Side-chain replacements in a minibinder against an ArsR family regulator

The target was an ArsR family transcriptional regulator from Lactobacillaceae: MSDYTTLQKNLSDVSGFLIALGDEKRQAIIIRLLEDVGCAGLQVPQLMAATQLSRPAVSHHLKVLRDAKIVDYRREGTKNFYYLTHVTSEIAKLQAFLTEAQEIMERGTLK

The starting binder was an 84-residue minibinder: SSEAVDLLGVVLGLALVAMSMGKISKREALEIKKRGKRLAEQGDYETLFDIILDILKILLDPNLYEVAARIVEMAREESRRRHQ

Predicted structure:
Amino acid sequence: MSDYTTLQKNLSDVSGFLIALGDEKRQAIIIRLLEDVGCAGLQVPQLMAATQLSRPAVSHHLKVLRDAKIVDYRREGTKNFYYLTHVTSEIAKLQAFLTEAQEIMERGTLK
Amino acid sequence: SSEAVDLLGVVLGLALVAMSMGKISKREALEIKKRGKRLAEQGDYETLFDIILDILKILLDPNLYEVAARIVEMAREESRRRHQ
Repeated sequence: MSDYTTLQKNLSDVSGFLIALGDEKRQAIIIRLLEDVGCAGLQVPQLMAATQLSRPAVSHHLKVLRDAKIVDYRREGTKNFYYLTHVTSEIAKLQAFLTEAQEIMERGTLK
Repeated sequence: SSEAVDLLGVVLGLALVAMSMGKISKREALEIKKRGKRLAEQGDYETLFDIILDILKILLDPNLYEVAARIVEMAREESRRRHQ
């Protein structure tokens, strides 16, 4: 029971991260943020110019990336400056999934 | 999304994790992205799979890497069947 619940949670967490990155327009946003030397942050109009997306489209994609914890922002007055976060927790999720997969493979072999 | 977009998403995600862990620099992540995007546009899935394995080797201990490599090789074989 607890192992099944843990596996289900791990798959859900990995799925969210993968879904956020499996879109061409969101990949373009990430790429532009990687080019932002010094991590000053980019505003929506800069991301519109860099990606040729409308304001609603950029805002939507940023929300998806924020919900996945890949992107965050800081506010200065009425302006939001978007930047890449550190996603170090994703390695632990991957390791947990692979450990479970290894156990399944070993059980099949030991029989 | 297309297989190319999905594979590029995996490459980018693994590169972001590696960068966050301090295993590669921001410059290296940018180079991986540029190469990955070019390969995806060309439909060079074999090289994209190789890049995925390279990053996983940086991220994972040898025992977990072998498990991940098995999973990736299964995905590569499936991709080959789709493109025969």

The site on the target was mostly helical. One side ran from Gly22 to Asp36, mixing polar residues with hydrophobic Ile30, Ile31 and Leu34. The other comprised the loop at His86 and Val87 and a helix presenting Ile91, Gln95 and Leu98. All structures and binding outcomes here were computed, and none was measured.

The first design changed binder glycine 9 to tyrosine, and against the starting binder it lost heavily on predicted affinity. Gly9, in helix 1, had grazed target Leu21 and Gln27, and the variant could not be placed reliably. There was probably too little room for an aromatic ring.

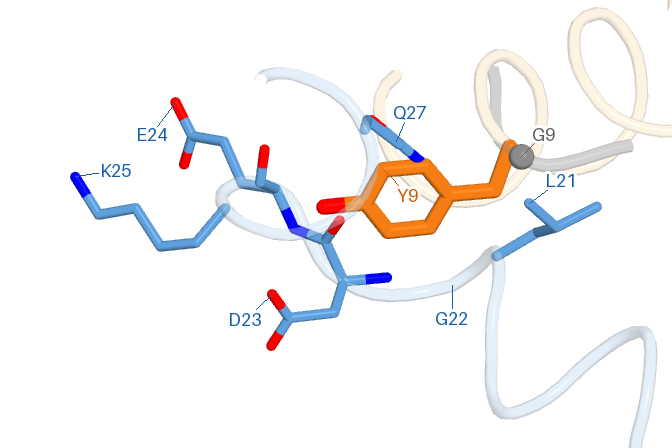
Glycine 9 to tyrosine is laid onto the earlier pose, with the old residue gray, the new one orange and target residues, including Leu21 and Gln27, blue. Each close-up shows one of several predicted models, with close polar atoms joined by dashes; the discussion ignores those that don't recur across predictions.

With valine 5 changed to asparagine, the binder's modelled hold loosened. Val5, in helix 1, had rested against target Asp23 and Glu24 while its backbone hydrogen-bonded to Gln27. The variant gave no dependable pose, but since asparagine is similar in size, its polarity or shape may have been the difficulty.

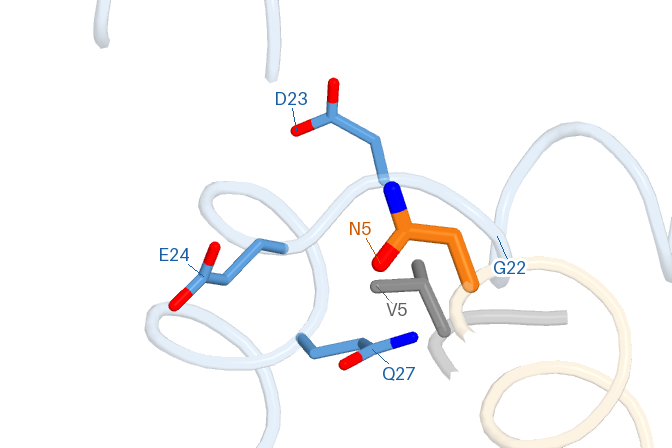
Valine 5 to asparagine is shown beside target Asp23, Glu24 and Gln27.

When leucine 12 was changed to alanine, predicted affinity fell sharply. Leu12 had reached from binder helix 1 to target Gln27 and Ile30. No trustworthy complex emerged with alanine, whose single methyl group presumably could not fill the same space.

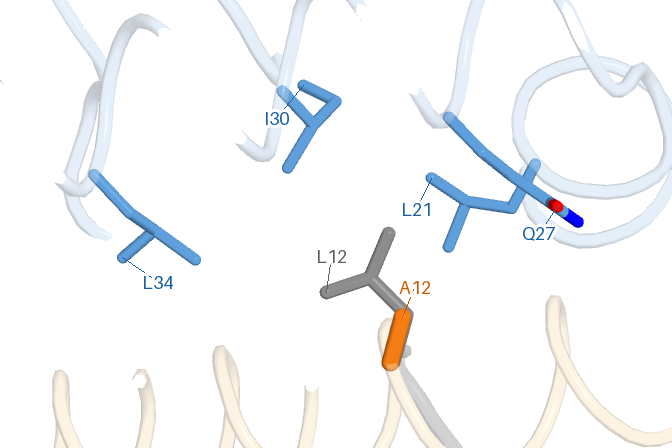
Leucine 12 to alanine is overlaid on the earlier pose near target Gln27 and Ile30.

For leucine 64 to tryptophan, the computed comparison with the running best came out far worse. Leu64, in binder helix 4, had lain against target Gln95 and Leu98. The variant's placement was uncertain, perhaps because the broad, rigid indole could not fit against that helix.

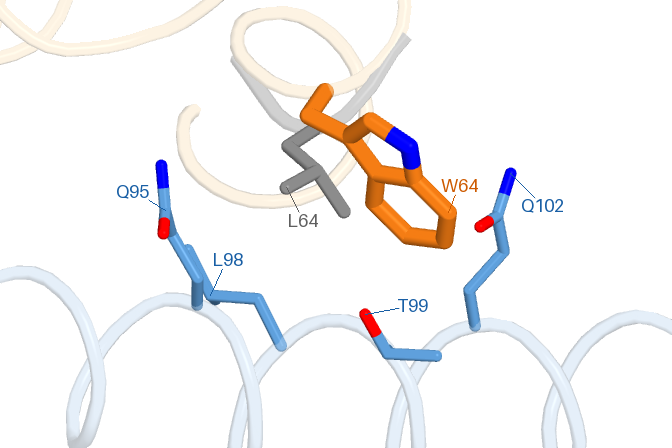
Leucine 64 to tryptophan is overlaid on the earlier pose near target Gln95 and Leu98.

The binder bearing valine 5 to histidine was predicted to engage the target much less tightly than the running best. No reliable pose showed what became of valine's contacts with target Asp23 and Glu24. A larger polar ring seemed a poor substitute for a compact hydrophobic group.

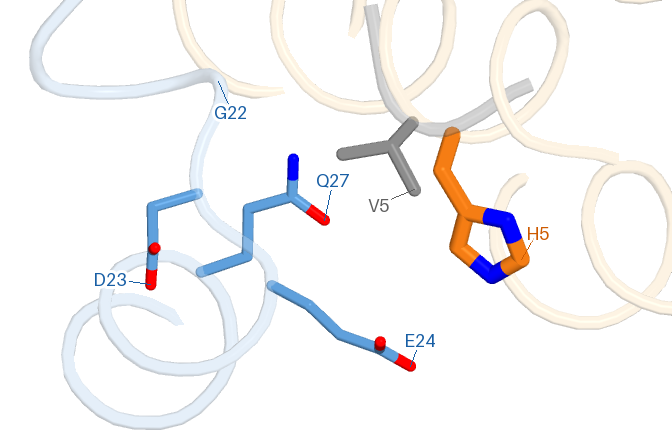
Valine 5 to histidine is shown with target Gly22, Asp23, Glu24 and Gln27.

Against the running best, the lysine 26 to glutamine design won on predicted affinity by a wide margin. Lys26, in binder helix 2, had touched target Leu34 and hydrogen-bonded to the backbone of Asp36. Glutamine kept the packing and bonded to the backbone of Leu34 instead, which may have anchored helix 2 more favorably. Although binder Met21 lost contact with target Thr88, and binder Leu59 with target Ile91, this design became the running best.

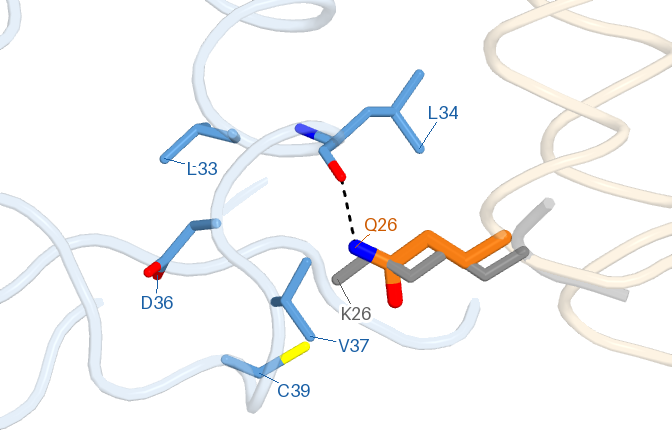
Lysine 26 to glutamine is shown with target Leu33, Leu34 and Asp36.

Once leucine 16 was changed to tyrosine in that design, the modelled hold loosened greatly. Leu16, in binder helix 1, had nestled against target Leu21 and Ile30. The variant found no convincing pose, and this nonpolar patch probably had trouble accepting a larger ring tipped with a hydroxyl.

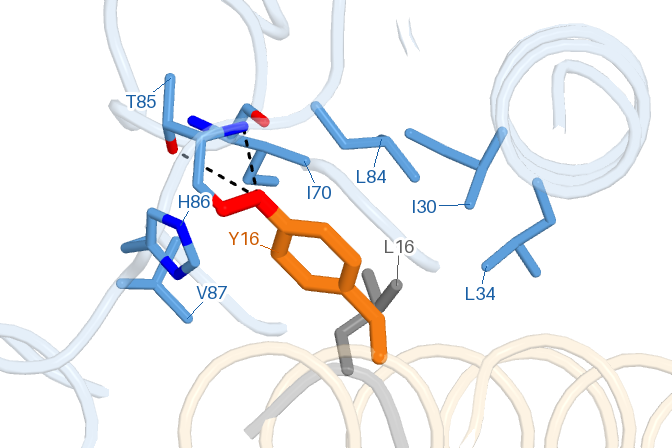
Leucine 16 to tyrosine is shown among target Ile30, Leu34, Ile70 and Leu84.

When valine 5 was changed to serine, predicted affinity dropped steeply. Valine had covered target Gly22, Asp23 and Glu24 in the running best, whereas the serine complex was poorly defined. Small, medium and large polar residues had now all fared worse, suggesting that valine's nonpolar surface mattered even beside acidic neighbors.

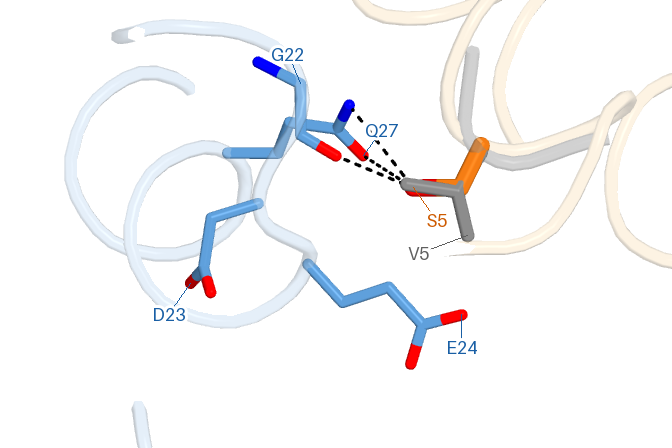
Valine 5 to serine is shown next to target Gly22, Asp23 and Glu24.

Leucine 30 to lysine gave a far worse prediction than the running best. Leu30, in binder helix 2, had leaned on target Glu35, so a positive charge might have looked attractive. The variant had no reliable pose in which to judge a salt bridge, but a nearby opposite charge was apparently no substitute for leucine's packing.

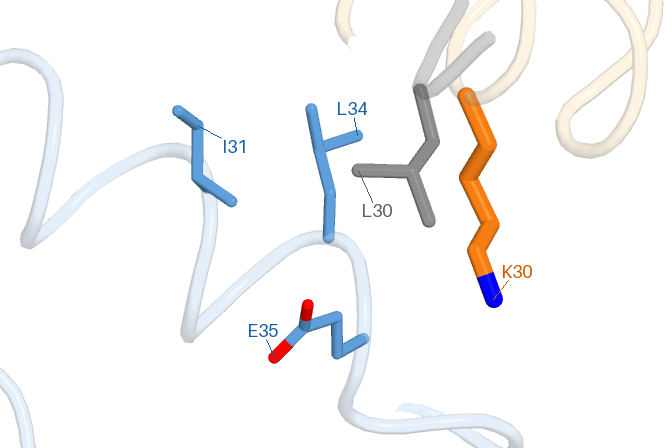
Leucine 30 to lysine is laid onto the earlier pose beside target Ile31, Leu34 and Glu35.

The binder carrying alanine 68 to glycine was expected to engage the target less tightly than the running best. The methyl group of Ala68 had pressed on target Leu98, which glycine only brushed. Glycine may also have destabilized binder helix 4. Elsewhere, binder Gln26 gained a bond to the backbone of target Asp36 and binder Leu59 regained target Ile91, while binder Val5 lost target Glu24.

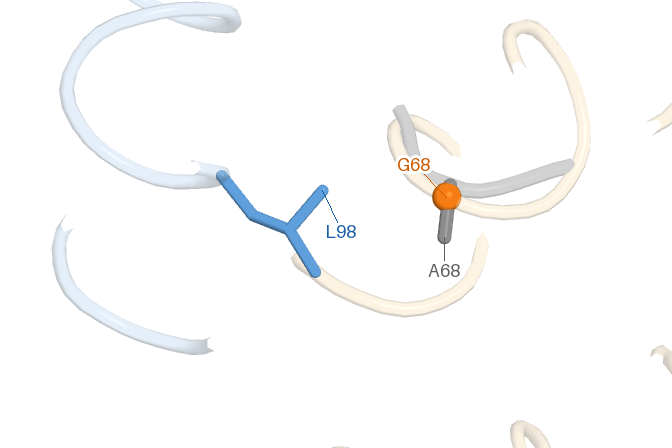
Alanine 68 to glycine is shown opposite target Leu98.

Set against the running best, the glutamine 26 to arginine design won on predicted affinity. Arginine preserved glutamine's packing and backbone hydrogen bond at target Leu34 and also bonded to the backbone of Leu33. Its guanidinium group can donate to neighboring carbonyls at the end of a helix, a plausible source of the gain. Binder Leu30 also picked up target Ile31, and Arg26 was carried forward.

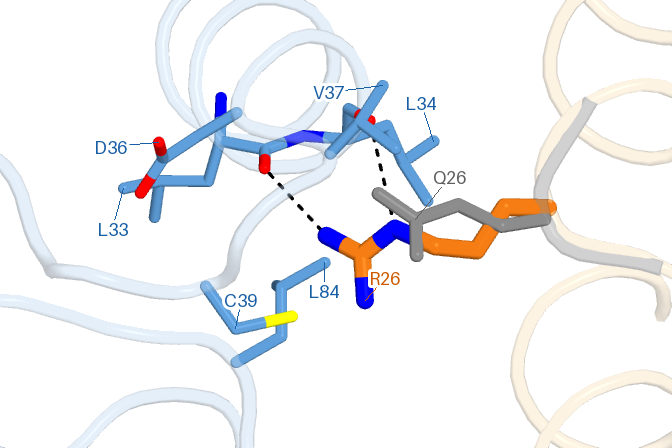
Glutamine 26 to arginine is shown with target Leu33, Leu34 and Asp36.

With leucine 64 changed to isoleucine, the computed hold weakened greatly. Leucine had met both Gln95 and Leu98 of the target, but isoleucine met only Leu98. Binder Leu60 took up contact with target Gln95, and binder Leu30 lost target Ile31. Since the two side chains are isomers, branching closer to the backbone was the likely cause.

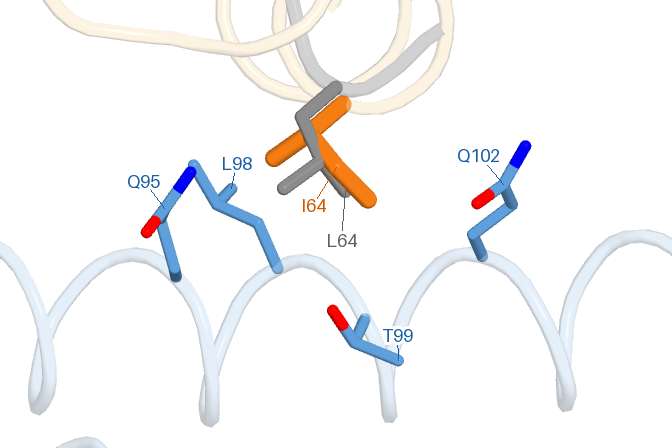
Leucine 64 to isoleucine is shown against target Gln95 and Leu98.

When lysine 33 was changed to alanine, predicted affinity rose. Lys33, in binder helix 2, had lain across target Gln27 and Ile31, whereas alanine only skimmed Ile31 and Leu34. Binder Leu8, Leu16 and Met21 gained contacts with target Gln27, Leu84 and Thr88, respectively, while binder Leu12, Leu16 and Leu30 lost those with target Ile30, Leu34 and Ile31. This exchange did not clearly explain the gain, though removing a long charged chain may have let the helices settle. Ala33 joined Arg26 in the running best.

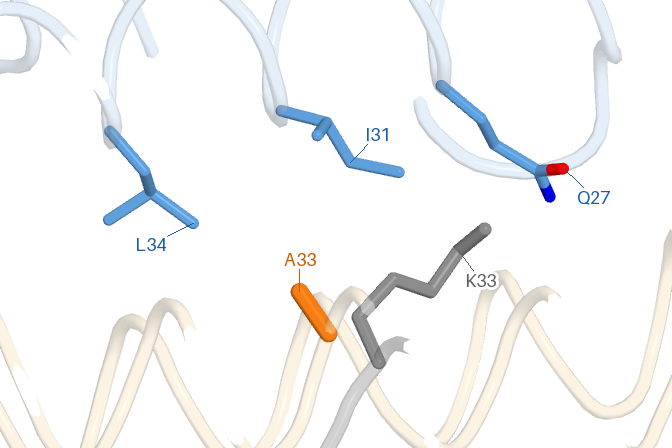
Lysine 33 to alanine is shown near target Gln27, Ile31 and Leu34.

For leucine 60 to tryptophan, the computed result was worse than the running best. From a binder loop, Leu60 had contacted target Leu98, and tryptophan spread over Ile91, Leu94 and Gln95 as well. Binder Val17 gained target Val87, but binder Ser20, Met21 and Leu59 lost their packing on target Val87, Thr88 and Ile91, respectively. The ring seemed to make its contacts at its neighbors' expense.

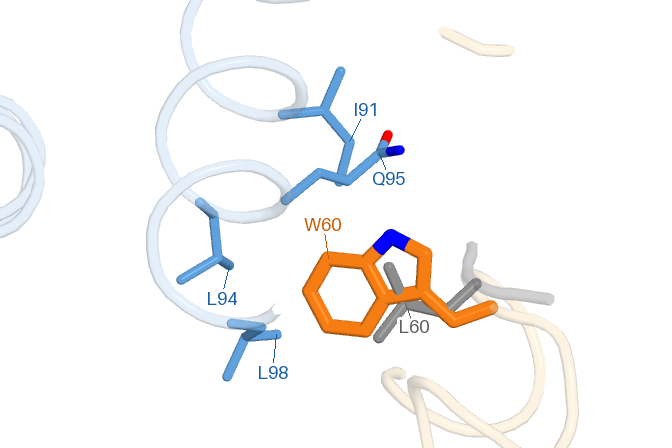
Leucine 60 to tryptophan is shown with target Ile91, Leu94, Gln95 and Leu98.

The binder bearing serine 20 to aspartate was predicted to engage the target about as tightly as the running best. Ser20, in helix 1, had touched target His86 and Val87 and bonded to the Val87 backbone. Aspartate kept that bond, packed against target His86 and Thr88, and added bonds to His86 and the Thr88 backbone. The cost of stripping water from a carboxylate may have offset those additions, and serine stayed.

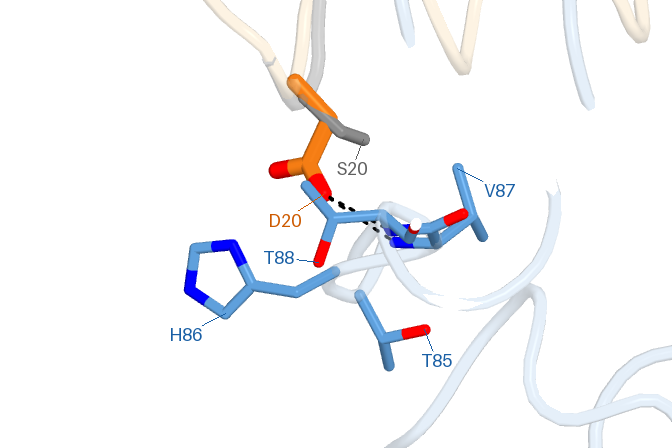
Serine 20 to aspartate is shown beside target His86, Val87 and Thr88.

Against the running best, the leucine 56 to methionine design roughly tied on predicted affinity and was not kept. Leu56, in binder helix 3, had scarcely reached target Leu94, and methionine made no consistent contact, so there was probably little to gain or lose.

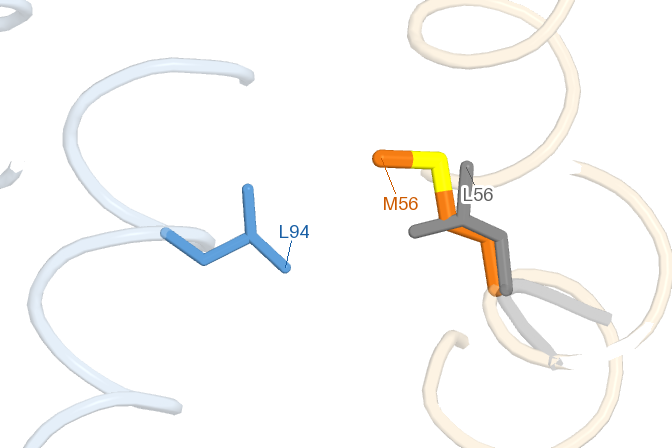
Leucine 56 to methionine is shown near target Leu94.

With leucine 60 changed to aspartate, the modelled hold loosened. The contact with target Leu98 vanished, and aspartate found no stable partner. As with tryptophan, binder Val17 gained target Val87 while binder Met21 and Leu59 lost target Thr88 and Ile91. Together, the two designs suggested that this position suited a medium-sized hydrophobic residue.

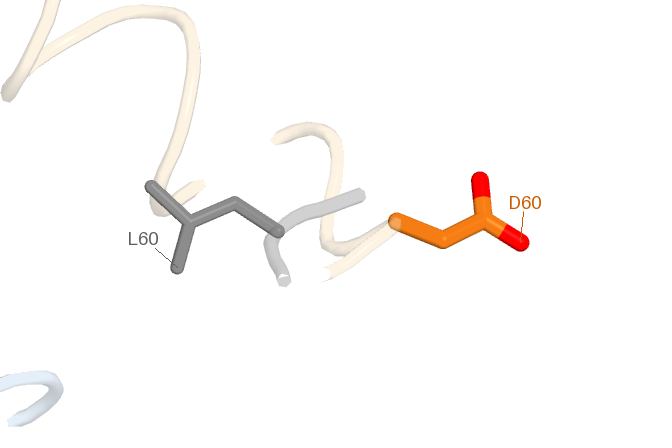
Leucine 60 to aspartate is shown with the old binder laid onto the new pose and no target residue close enough to draw.

When glycine 9 was changed to serine, predicted affinity held about level. Glycine had lightly touched target Leu18, Leu21 and Gln27. Serine settled against Leu21, and binder Val10 gained target Leu18. The position appeared to have room for a small side chain, though not for tyrosine, and glycine was retained.

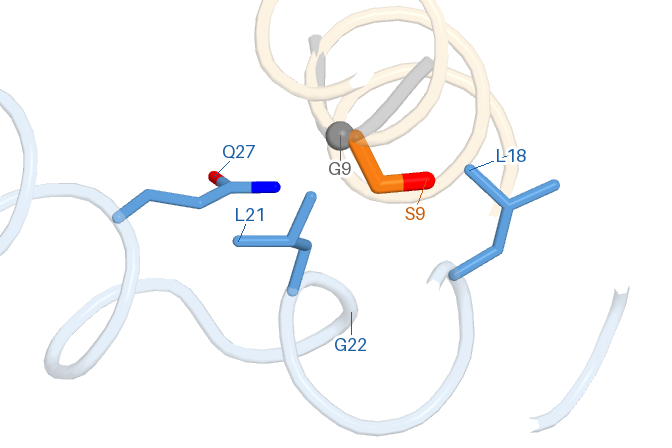
Glycine 9 to serine is shown among target Leu18, Leu21 and Gln27.

Leucine 64 to lysine was computed to be about equivalent to the running best and was not adopted. Lysine kept the contact with target Leu98 and traded Gln95 for Thr99. Its flexible hydrocarbon stem could probably stand in for leucine in a way that bulky tryptophan and beta-branched isoleucine could not.

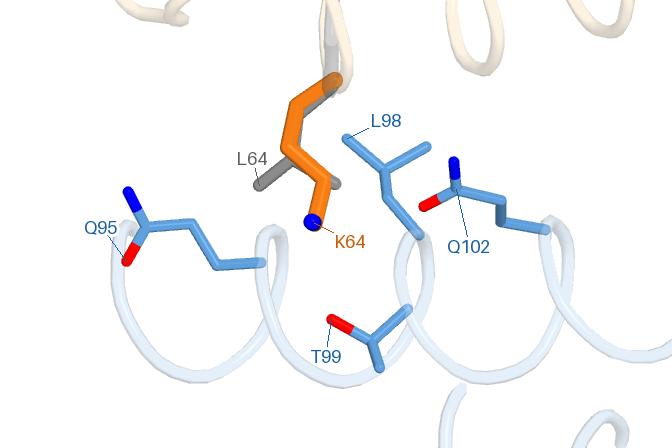
Leucine 64 to lysine is shown with target Gln95, Leu98 and Thr99.

The best design overall combined lysine 26 to arginine with lysine 33 to alanine. It ranked far above the start in predicted binding and had a confidently modelled interface.

Its sequence was: SSEAVDLLGVVLGLALVAMSMGKISRREALEIAKRGKRLAEQGDYETLFDIILDILKILLDPNLYEVAARIVEMAREESRRRHQ

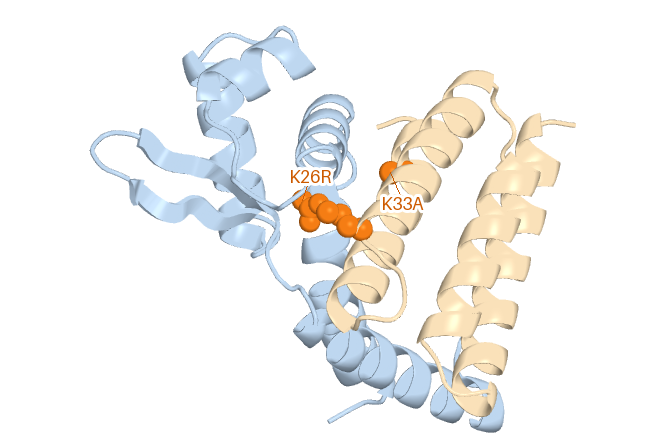
The final complex is shown with the target pale blue, the binder pale orange and the changed side chains, Arg26 and Ala33, as orange spheres.

For this target, the predictions favored closely fitting aliphatic side chains on both sides of the site. On one side, binder Val5 lay against target Gly22 and Asp23, Leu12 against target Gln27, Leu16 against target Ile30 and Leu84, and Leu30 against target Leu34 and Glu35. On the other, binder Leu60, Leu64 and Ala68 gathered around target Leu98. The predictions also favored a donor at binder position 26 that reached the backbone of target Leu34, best of all arginine, which reached Leu33 too, and they preferred alanine to lysine at binder position 33.

Serine at binder position 9, aspartate at 20, methionine at 56 and lysine at 64 were tolerated without predicted benefit. The replacements to avoid, by these predictions, were large aromatics at 9, 16, 60 and 64, polar residues at 5, lysine at 30, aspartate at 60, isoleucine at 64, and smaller residues at 12 and 68.